# A minibinder against a Flavobacterium DUF4829 protein

A serine in a β-strand marks this site on the DUF4829 domain-containing protein from Flavobacterium. Its backbone paired with a short strand of the 64-residue starting minibinder, while a binder loop and helix lay against neighboring side chains. All structures and binding effects described here were computed, not measured.

Target: MNAIQIIQKVKITLIVLFLTASYTNTRKKDNLITLKKFDQKHIKEEEKLSTTDSIKKSFLDTLNTKESPVQIILSKLSNTEYSDHKDIQLIYKNVSTKKIKAIKFEWYCENVFEKPASGRNFFIKGKSGGISNILLKPKETRSQVWEDFSTDADKIIKARVYFVMFSNGTKWELNK

Starting binder: SEEAEAAEKQALHDRLKEILRQNPELGYNIDELVEPSDLTVEQWRAITAMVEEDVRENRRRRGQ

Backbone model:
Amino acid sequence: MNAIQIIQKVKITLIVLFLTASYTNTRKKDNLITLKKFDQKHIKEEEKLSTTDSIKKSFLDTLNTKESPVQIILSKLSNTEYSDHKDIQLIYKNVSTKKIKAIKFEWYCENVFEKPASGRNFFIKGKSGGISNILLKPKETRSQVWEDFSTDADKIIKARVYFVMFSNGTKWELNK
Amino acid sequence: SEEAEAAEKQALHDRLKEILRQNPELGYNIDELVEPSDLTVEQWRAITAMVEEDVRENRRRRGQ
């Protein structure tokens, strides 16, 4: 191994170390089921008040998300090797000055026919969701995957944060 | 310098947008990508590297 290759390995190691200080990747197969189980009140209230058109419009309206302590950087919808079910990945950042201990996400998806995606027990008029229970430090970025949540979803239209619990016990909620 | 850092953020943001535009089958939502100033240079580098690895992995699966 020559000196150039050693220098390149050191550079790659330093980049990876810096990435782990600012970026983590986790997989949470059970998060979708857990969200549905623990947040039935939010889902039921949304169902009572919303039509499909109003749900999509609310996700596309970015005004209400400007105050969020968590910013979604990028979303991804992909197939898994062993399942017809799709995975969703979010990359997100704590843009606040406080430690965050819990986050609730929701996302709106469409199928190949551009209709609201469906799925057994997981989608309500194209909307589904996931949670994070892992500490997220101020300004920290994280990638998280929710596995195996739908066979019908073809495209993620929009993801958003609707609840944040800070480590100090205060909270933020999305206003409609 | 702050000017050089801002230019690098913009370049990485624009490169990532182009990679995503050229590879729609990866399933990323390009319309949700944040602004260059929203992340550090290191965060832009890390995300770009992650997406570039996805492109390479997808090419291997497709035999390209």
């Amino acid at each position: 191994m020559n000196a150039i290759q050693i220098i390149q390995k050191v550079k790659i190691t330093l980049i990876v170390l810096f990435l782990t200080a600012s970026y983590t990747n986790t997989r949470k197969k059970d998060n979708l089921i857990t969200l549905k189980k623990f947040d039935q009140k939010h889902i039921k209230e949304e169902e009572k008040l919303s039509t499909t058109d109003s749900i999509k419009k609310s996700f596309l309206d970015t005004l209400n998300t400007k105050e969020s302590p968590v910013q979604i950087i990028l979303s991804k919808l992909s197939n898994t090797e062993y399942s017809d079910h799709k995975d969703i990945q979010l990359i997100y950042k704590n843009v606040s000055t406080k430690k965050i201990k819990a986050i609730k996400f929701e996302w709106y998806c469409e199928n190949v026919f551009e209709k609201p995606a469906s799925g057994r027990n997981f989608f309500i008029k194209g909307k589904s969701g996931g949670i994070s229970n892992i500490l997220l430090k101020p300004k920290e970025t994280r990638s998280q995957v929710w596995e195996d949540f739908s066979t019908d979803a073809d495209k993620i239209i929009k993801a958003r944060v609707y609840f944040v619990m800070f480590s100090n016990g205060t909270k933020w909620e999305l206003n409609k | 310098s702050e000017e050089a850092e801002a230019a690098e953020k913009q370049a990485l943001h624009d490169r990532l947008k182009e990679i995503l535009r050229q590879n729609p089958e990866l399933g990323y939502n390009i319309d949700e990508l944040v602004e260059p100033s929203d992340l550090t240079v290191e965060q832009w580098r890390a995300i770009t590297a992650m997406v570039e690895e996805d492109v390479r992995e997808n090419r291997r699966r497709r035999g390209q």

Each mutant was compared with the baseline, the best design up to that point.

## The paired strand and the second helix

The first mutant had valine in place of Asn29 and glutamate in place of Met50. Asn29 had paired with target Ser75 and hydrogen-bonded to the backbone of target Ile156 and Ile157, while Met50 lay against target Ile91. This binder was predicted to underperform the baseline by far. No reliable pose emerged; lost side-chain hydrogen bonds or a charge beside isoleucine could have been responsible.

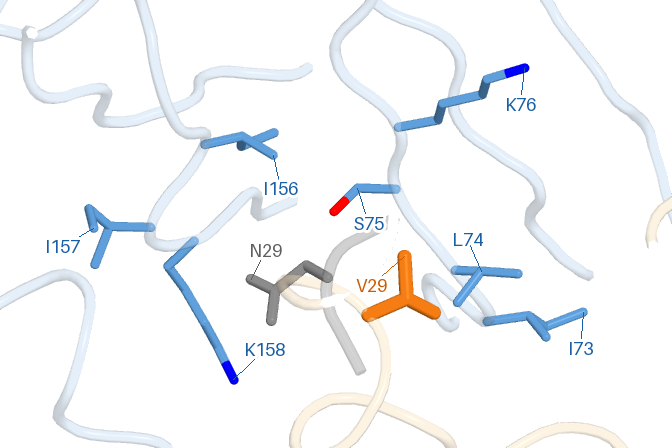
Valine in place of Asn29, overlaid on the baseline pose near target Ser75, Ile156 and Ile157, with the old side chain gray, the new one orange and target residues blue. These views use one predicted model apiece and draw its polar contacts as dashes; the text follows the consensus of the predictions, so the two can differ.

Next came valine in place of Gly27, which had formed a backbone hydrogen bond with target Leu77. Predicted binding went down. The pose was uncertain, though branching close to the backbone may suit this loop poorly.

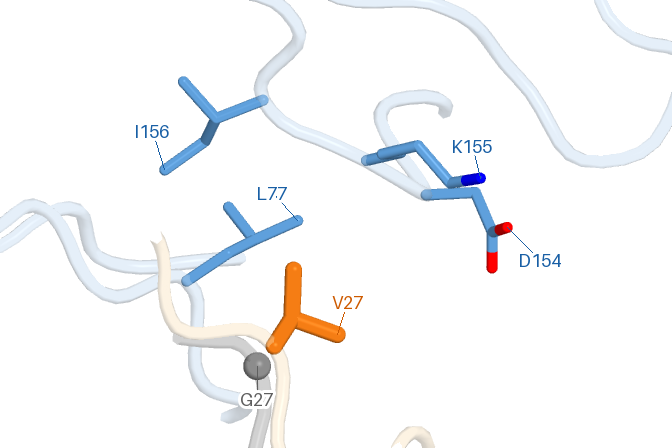
Valine in place of Gly27, near target Leu77 and Asp154.

Arginine in place of Asp54 altered the salt-bridge partner of target Lys76. The mutant fell far short of the baseline in predicted binding. It could not be placed confidently, probably because attraction to the lysine had become repulsion.

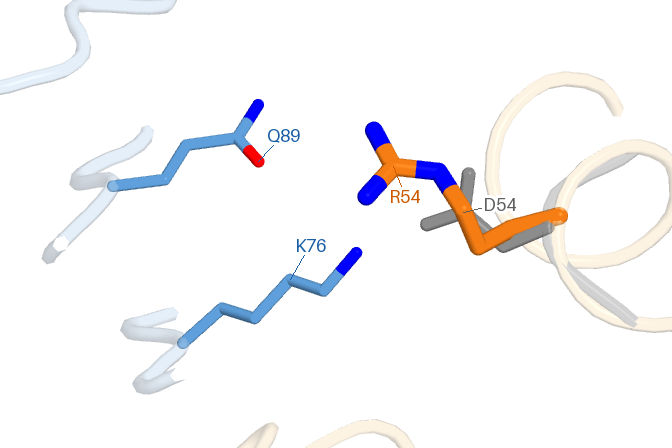
Arginine in place of Asp54, overlaid on the baseline pose near target Lys76 and Gln89.

Glutamate in place of Gly27 and tyrosine in place of Asp54 revisited those contacts with target Leu77 and Lys76. With both adopted, the binder was expected to bind far more loosely. Its position was unresolved, and loss of the salt bridge was again a plausible cause.

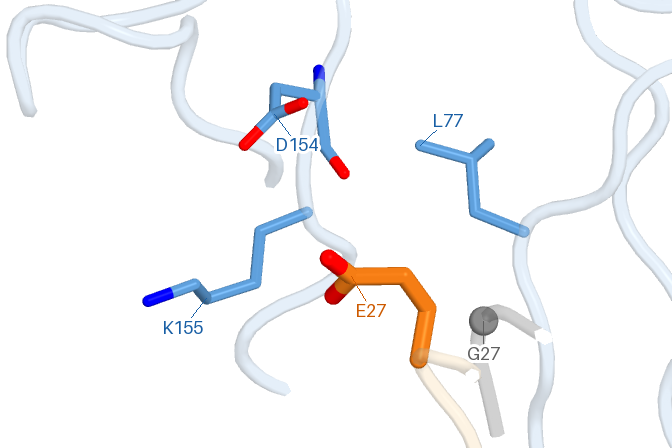
Glutamate in place of Gly27, near target Leu77, Asp154 and Lys155.

One mutant combined valine in place of Tyr28, serine in place of Glu32 and of Ala46, and asparagine in place of Asp54. On the target, Tyr28 had covered Leu74 and Lys76; Glu32 had engaged Ser75, Lys158 and Ala159; Ala46 had touched Leu19; and Asp54 had paired with Lys76. Its predicted standing was far below the baseline. No dependable pose resulted, perhaps because Lys76 lost both its aromatic and its acidic partner.

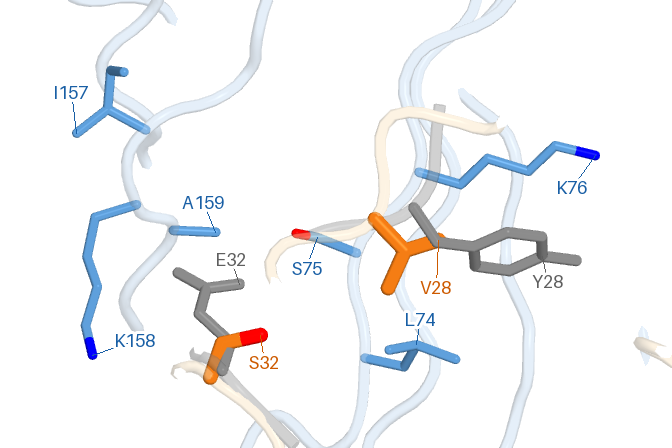
Serine in place of Glu32 and valine in place of Tyr28, overlaid on the baseline pose near target Leu74, Lys76 and Lys158.

## The loops and the start of the second helix

Isoleucine was put in place of both Leu26, which had grazed target Lys76, Leu77 and Ser78, and Leu39, which had rested on target Ile73. This binder was predicted to underperform the baseline. With the pose uncertain, contacts offered no explanation.

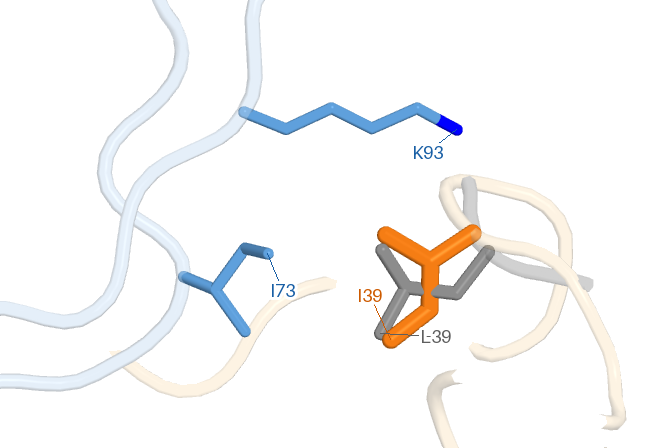
Isoleucine in place of Leu39, near target Ile73 and Lys93.

Serine in place of Asp38 came with aspartate in place of Glu42 and leucine in place of Ala46. Asp38 had hydrogen-bonded to target Gln71 and Lys93, Glu42 had brushed target Phe18, and Ala46 had touched target Leu19. Computed binding declined. Ser38 kept both hydrogen bonds but no longer packed against Gln71, and Asp42 made no lasting contact. Leu46 additionally reached target Tyr23, which apparently did not compensate.

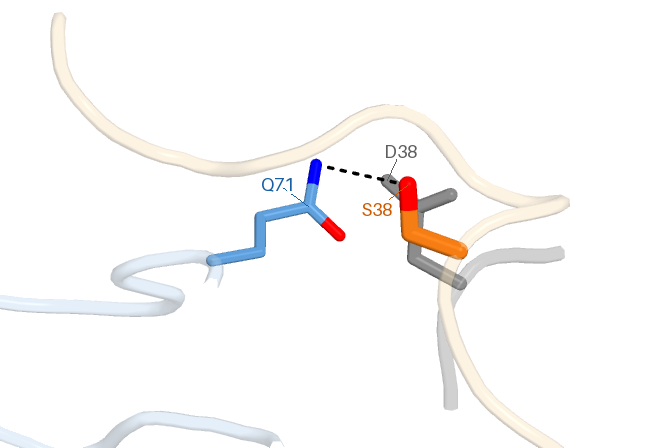
Serine in place of Asp38, near target Gln71.

Aspartate in place of Tyr28, asparagine in place of Glu42 and threonine in place of Ala46 altered contacts with target Leu74 and Lys76, Phe18, and Leu19, respectively. The mutant trailed the baseline badly in predicted binding. No trustworthy pose was found; a small carboxylate would probably cover Leu74 poorly.

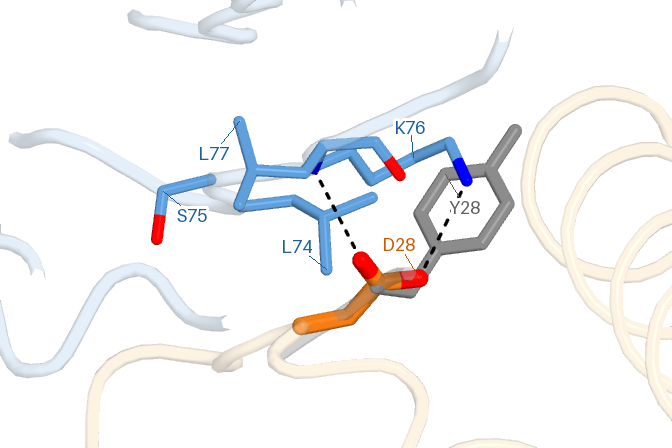
Aspartate in place of Tyr28, near target Leu74 and Lys76.

Tryptophan in place of Glu32 accompanied tyrosine in place of Glu42. The former glutamate had hydrogen-bonded to target Ser75 and Ala159, whereas the latter had only skimmed target Phe18. Once these were adopted, the binder was expected to bind more loosely. Its placement was uncertain, but the indole may have been too bulky for the loop.

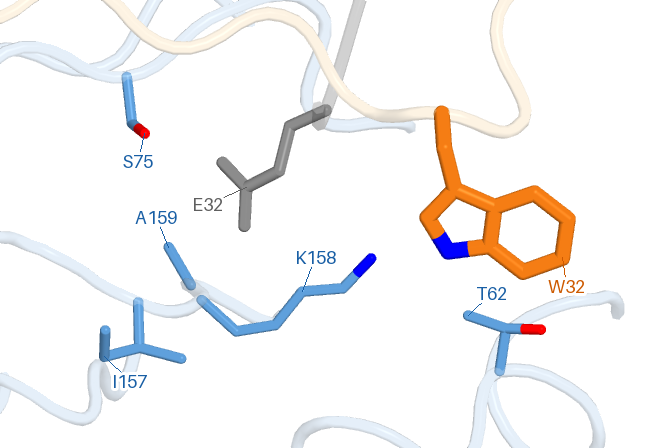
Tryptophan in place of Glu32, overlaid on the baseline pose near target Ser75, Lys158 and Ala159.

## The strand and its flanking contacts

Glutamate in place of Asn29 and of Asp38 was combined with aspartate in place of Gln43. On the target, Asn29 had bonded to Ser75, Ile156 and Ile157, Asp38 to Gln71 and Lys93, and Gln43 to Lys93, Lys139 and Thr141. Predicted binding stood below the baseline. In a shifted pose, Asp43 formed a salt bridge with Lys93, but Glu29 kept only its strand pairing, Glu38 disengaged and binder Glu32 lost its hydrogen bonds. These losses likely outweighed the gain.

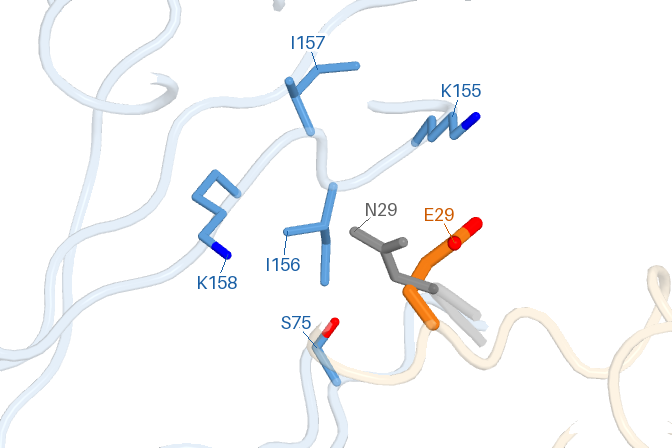
Glutamate in place of Asn29, near target Ser75, Ile156 and Ile157.

Histidine in place of Asn29, with tryptophan in place of Glu42, again altered the partner of target Ser75 and the light contact with target Phe18. This binder was predicted to roughly match the baseline. His29 retained only the pairing, and Trp42 found no stable partner. The pose shifted and binder Glu32 lost its contacts, but binder Asp31 gained a backbone bond to target Ile73 and a salt bridge with target Lys158, plausibly an even trade.

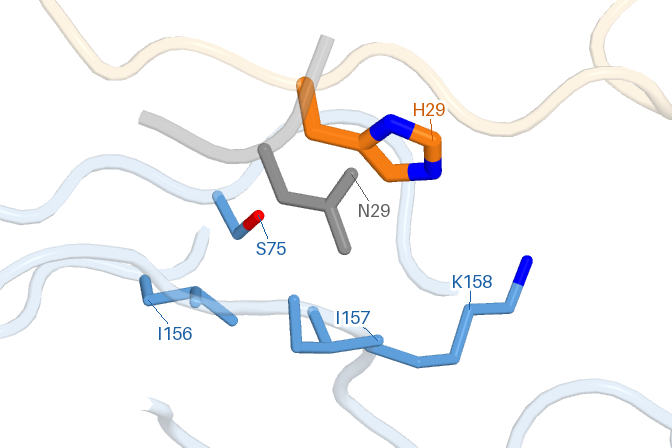
Histidine in place of Asn29, near target Ser75, Ile156 and Lys158.

Another mutant carried leucine in place of Tyr28 and of Glu42, arginine in place of Glu32, and isoleucine in place of Leu39. The old residues' target partners included Leu74, Phe18, Lys158 and Ile73, respectively. Predicted binding dropped sharply. No firm pose emerged; losing the ring or putting arginine near Lys158 may have contributed.

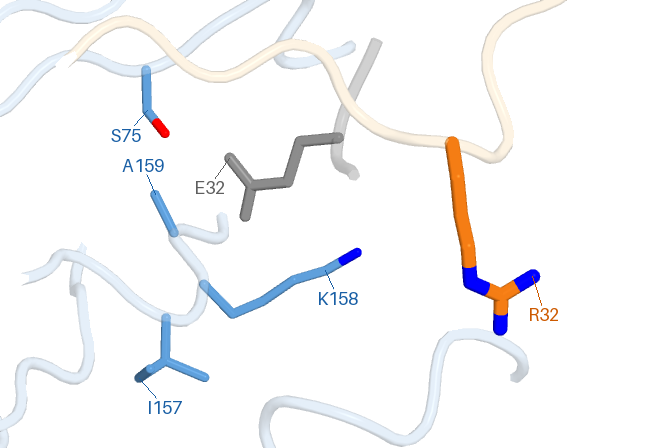
Arginine in place of Glu32, overlaid on the baseline pose near target Ser75 and Lys158.

Alanine in place of Leu26 joined leucine in place of Tyr28, threonine in place of Leu39 and arginine in place of Glu42. Tyr28 had covered target Leu74 and Lys76, and Leu39 target Ile73, while the other two were peripheral. The mutant lagged far behind the baseline in computed binding. It could not be docked reliably, possibly reflecting reduced nonpolar coverage of the target strand.

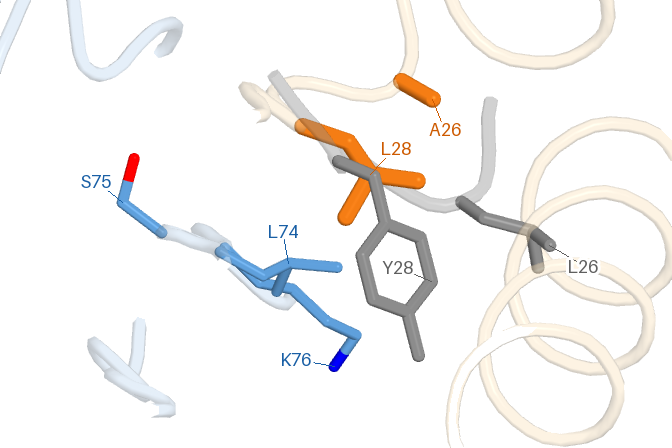
Leucine in place of Tyr28 and alanine in place of Leu26, near target Leu74, Ser75 and Lys76.

Tryptophan in place of Gly27 was paired with glutamate in place of Gln43. The glycine had bonded to target Leu77, and the glutamine to target Lys93, Lys139 and Thr141. With both adopted, the binder was expected to bind more tightly, and it became the baseline. Trp27 kept the backbone bond, packed against Leu77 and hydrogen-bonded to the backbone of target Asp154. Glu43 formed a salt bridge with Lys93 and held Thr141. As the pose shifted, binder Asp31 paired with target Ile73, and both Asp31 and Glu32 formed salt bridges with target Lys158. Better charge pairing may have helped, though neither substitution was tested alone.

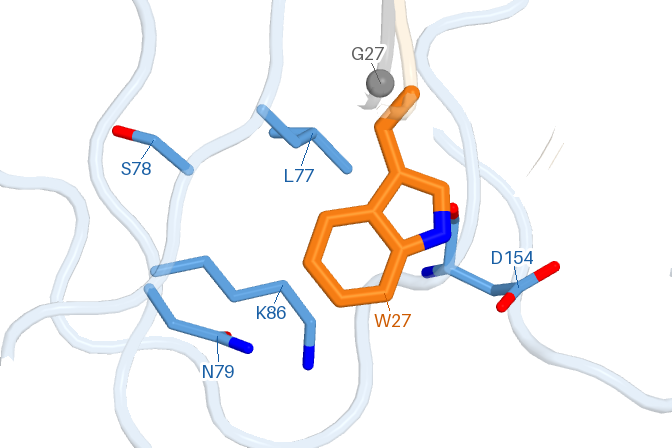
Tryptophan in place of Gly27, near target Leu77 and Asp154.

Glutamine in place of Asn29 came with valine in place of Ile30, phenylalanine in place of Leu39 and glutamate in place of Arg61. Asn29 had bonded to target Ser75 and Ile156, Ile30 had grazed target Ile73 and Leu74, Leu39 had rested on Ile73, and Arg61 had no regular partner. Predicted binding ranked far below the baseline. The pose was unresolved, although phenylalanine might have crowded Ile73.

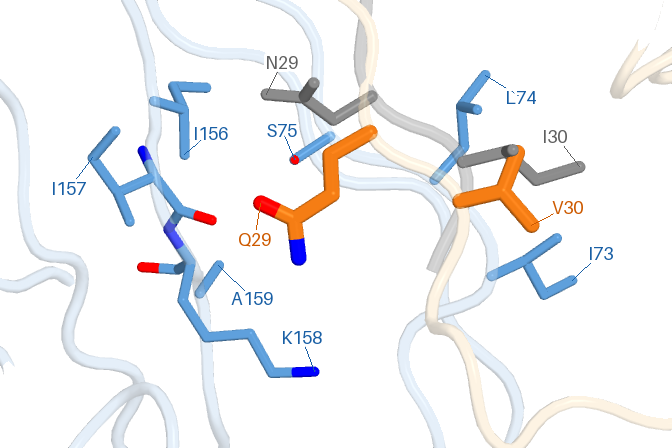
Glutamine in place of Asn29 and valine in place of Ile30, near target Ile73, Ser75 and Ile156.

Glycine in place of Trp27 was combined with threonine in place of Asn29, isoleucine in place of Leu39 and arginine in place of Ala46. On the target, these positions had touched Leu77 and Asp154, Ser75 and Ile156, Ile73, and (lightly) Val16, respectively. This binder was predicted to outperform the baseline and replaced it. Gly27 and Thr29 kept just their backbone pairing, while Ile39 reached target Lys93 as well as Ile73, and Arg46 lay against target Phe18. Added packing may explain the gain, and the tryptophan appeared dispensable.

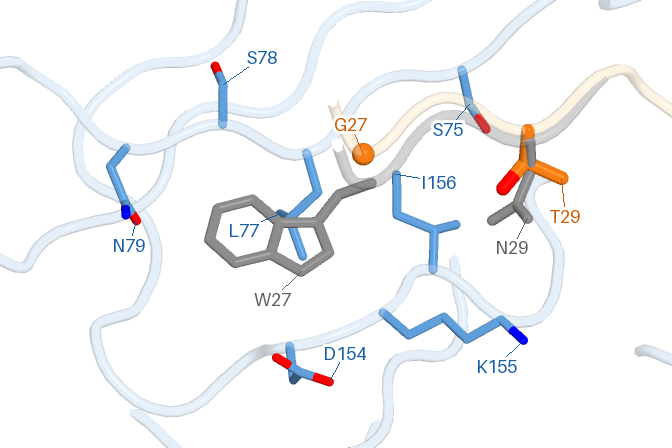
Glycine in place of Trp27 and threonine in place of Asn29, near target Ser75, Leu77 and Asp154.

## The strand and the loop that follows it

Glutamate in place of Arg15 and of Leu33 accompanied asparagine in place of Thr29. Arg15 had lacked a steady partner, Leu33 had touched target Thr62, and Thr29 had paired with target Ser75. Predicted binding went up, and all three were carried forward. Asn29 restored hydrogen bonds to the backbone of target Ile156 and Ile157, Glu33 stayed against Thr62, and Glu15 made no steady contact. Binder Trp44 and Ile47 also settled onto target Ile73. These gains perhaps outweighed the loss of the Glu32 salt bridge.

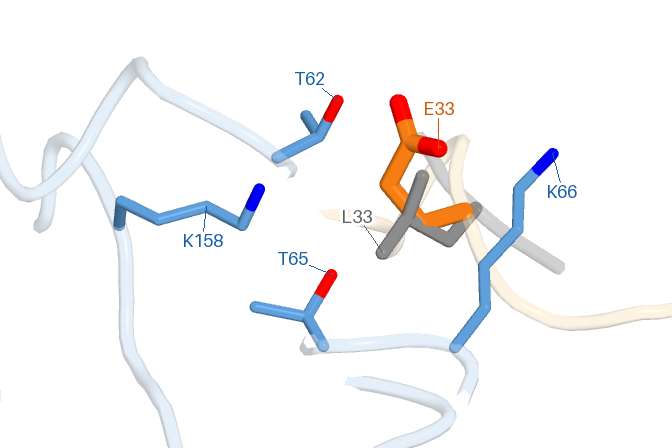
Glutamate in place of Leu33, near target Thr62, Thr65 and Lys158.

Histidine in place of Tyr28 came with tyrosine in place of Asn29 and of Glu33. The old residues had contacted target Leu74 and Lys76; Ser75, Ile156 and Ile157; and Thr62, respectively. The mutant fell far short of the baseline in predicted binding. His28 kept its partners and both tyrosines packed extensively, but the pose shifted and the backbone bonds of binder Gly27 and Asp31 were lost. The rings may have pushed the paired strands out of alignment.

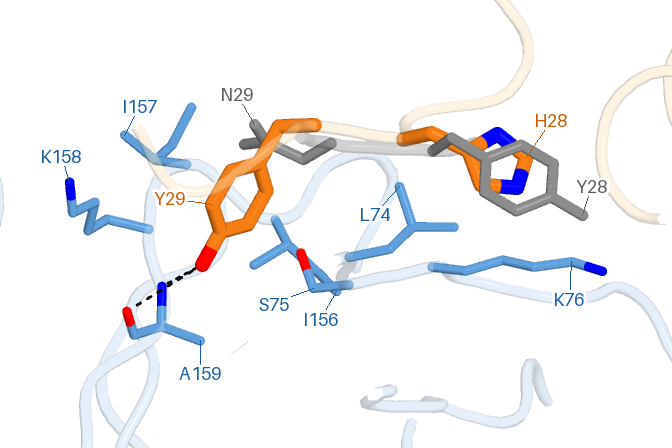
Tyrosine in place of Asn29 and histidine in place of Tyr28, near target Leu74, Ser75, Lys76 and Lys158.

Proline was put in place of Glu32, which by then had no persistent target contact. Once it was adopted, the binder was expected to bind more tightly, and it became the baseline. Pro32 packed against target Lys158 and binder Val34 regained target Gln71, although binder Asn29 lost its bonds to Ile156 and Ile157. Proline plausibly stiffened the loop while offering a nonpolar surface to the lysine's carbon chain.

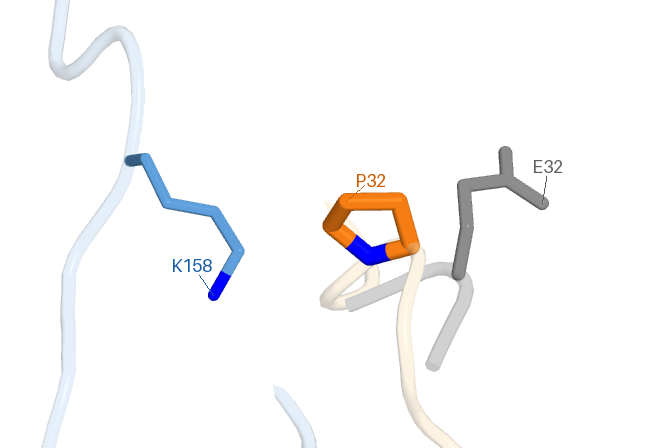
Proline in place of Glu32, near target Lys158.

## The interface as a whole

That mutant was the best overall, with a confidently modelled interface and predicted binding far better than at the start. It retained Glu15, Pro32, Glu33, Ile39, Glu43 and Arg46, with Gly27 and Asn29 restored.

Final binder: SEEAEAAEKQALHDELKEILRQNPELGYNIDPEVEPSDITVEEWRRITAMVEEDVRENRRRRGQ

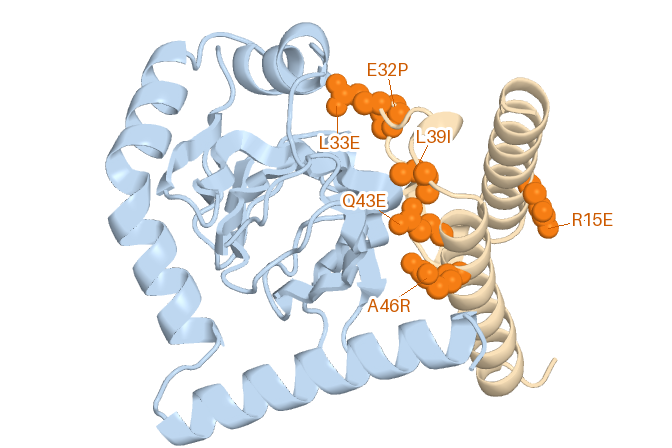
The final complex, with the target pale blue, the binder pale orange and side chains that differ from the start as orange spheres.

The predictions favored backbone pairing of binder positions 27, 29 and 31 with target Leu77, Ser75 and Ile73. Glycine sufficed at 27, and asparagine or threonine suited 29. Tyr28 covered target Leu74 and Lys76; every mutant replacing it fared far worse, although none changed it alone.

Target lysines were best met by binder acids: Asp54 for Lys76, Glu43 for Lys93, and Asp31 and Glu33 for Lys158, with Pro32 packed alongside. Target Ile73 and Ile91 called for nonpolar cover, supplied by binder Ile39, Trp44, Ile47 and Met50.

The predictions argued most directly against arginine at binder position 54 and valine at 27. More tentatively, they disfavored any loss of charge at 54, large side chains at 32, and added bulk that gained packing at the expense of backbone pairing.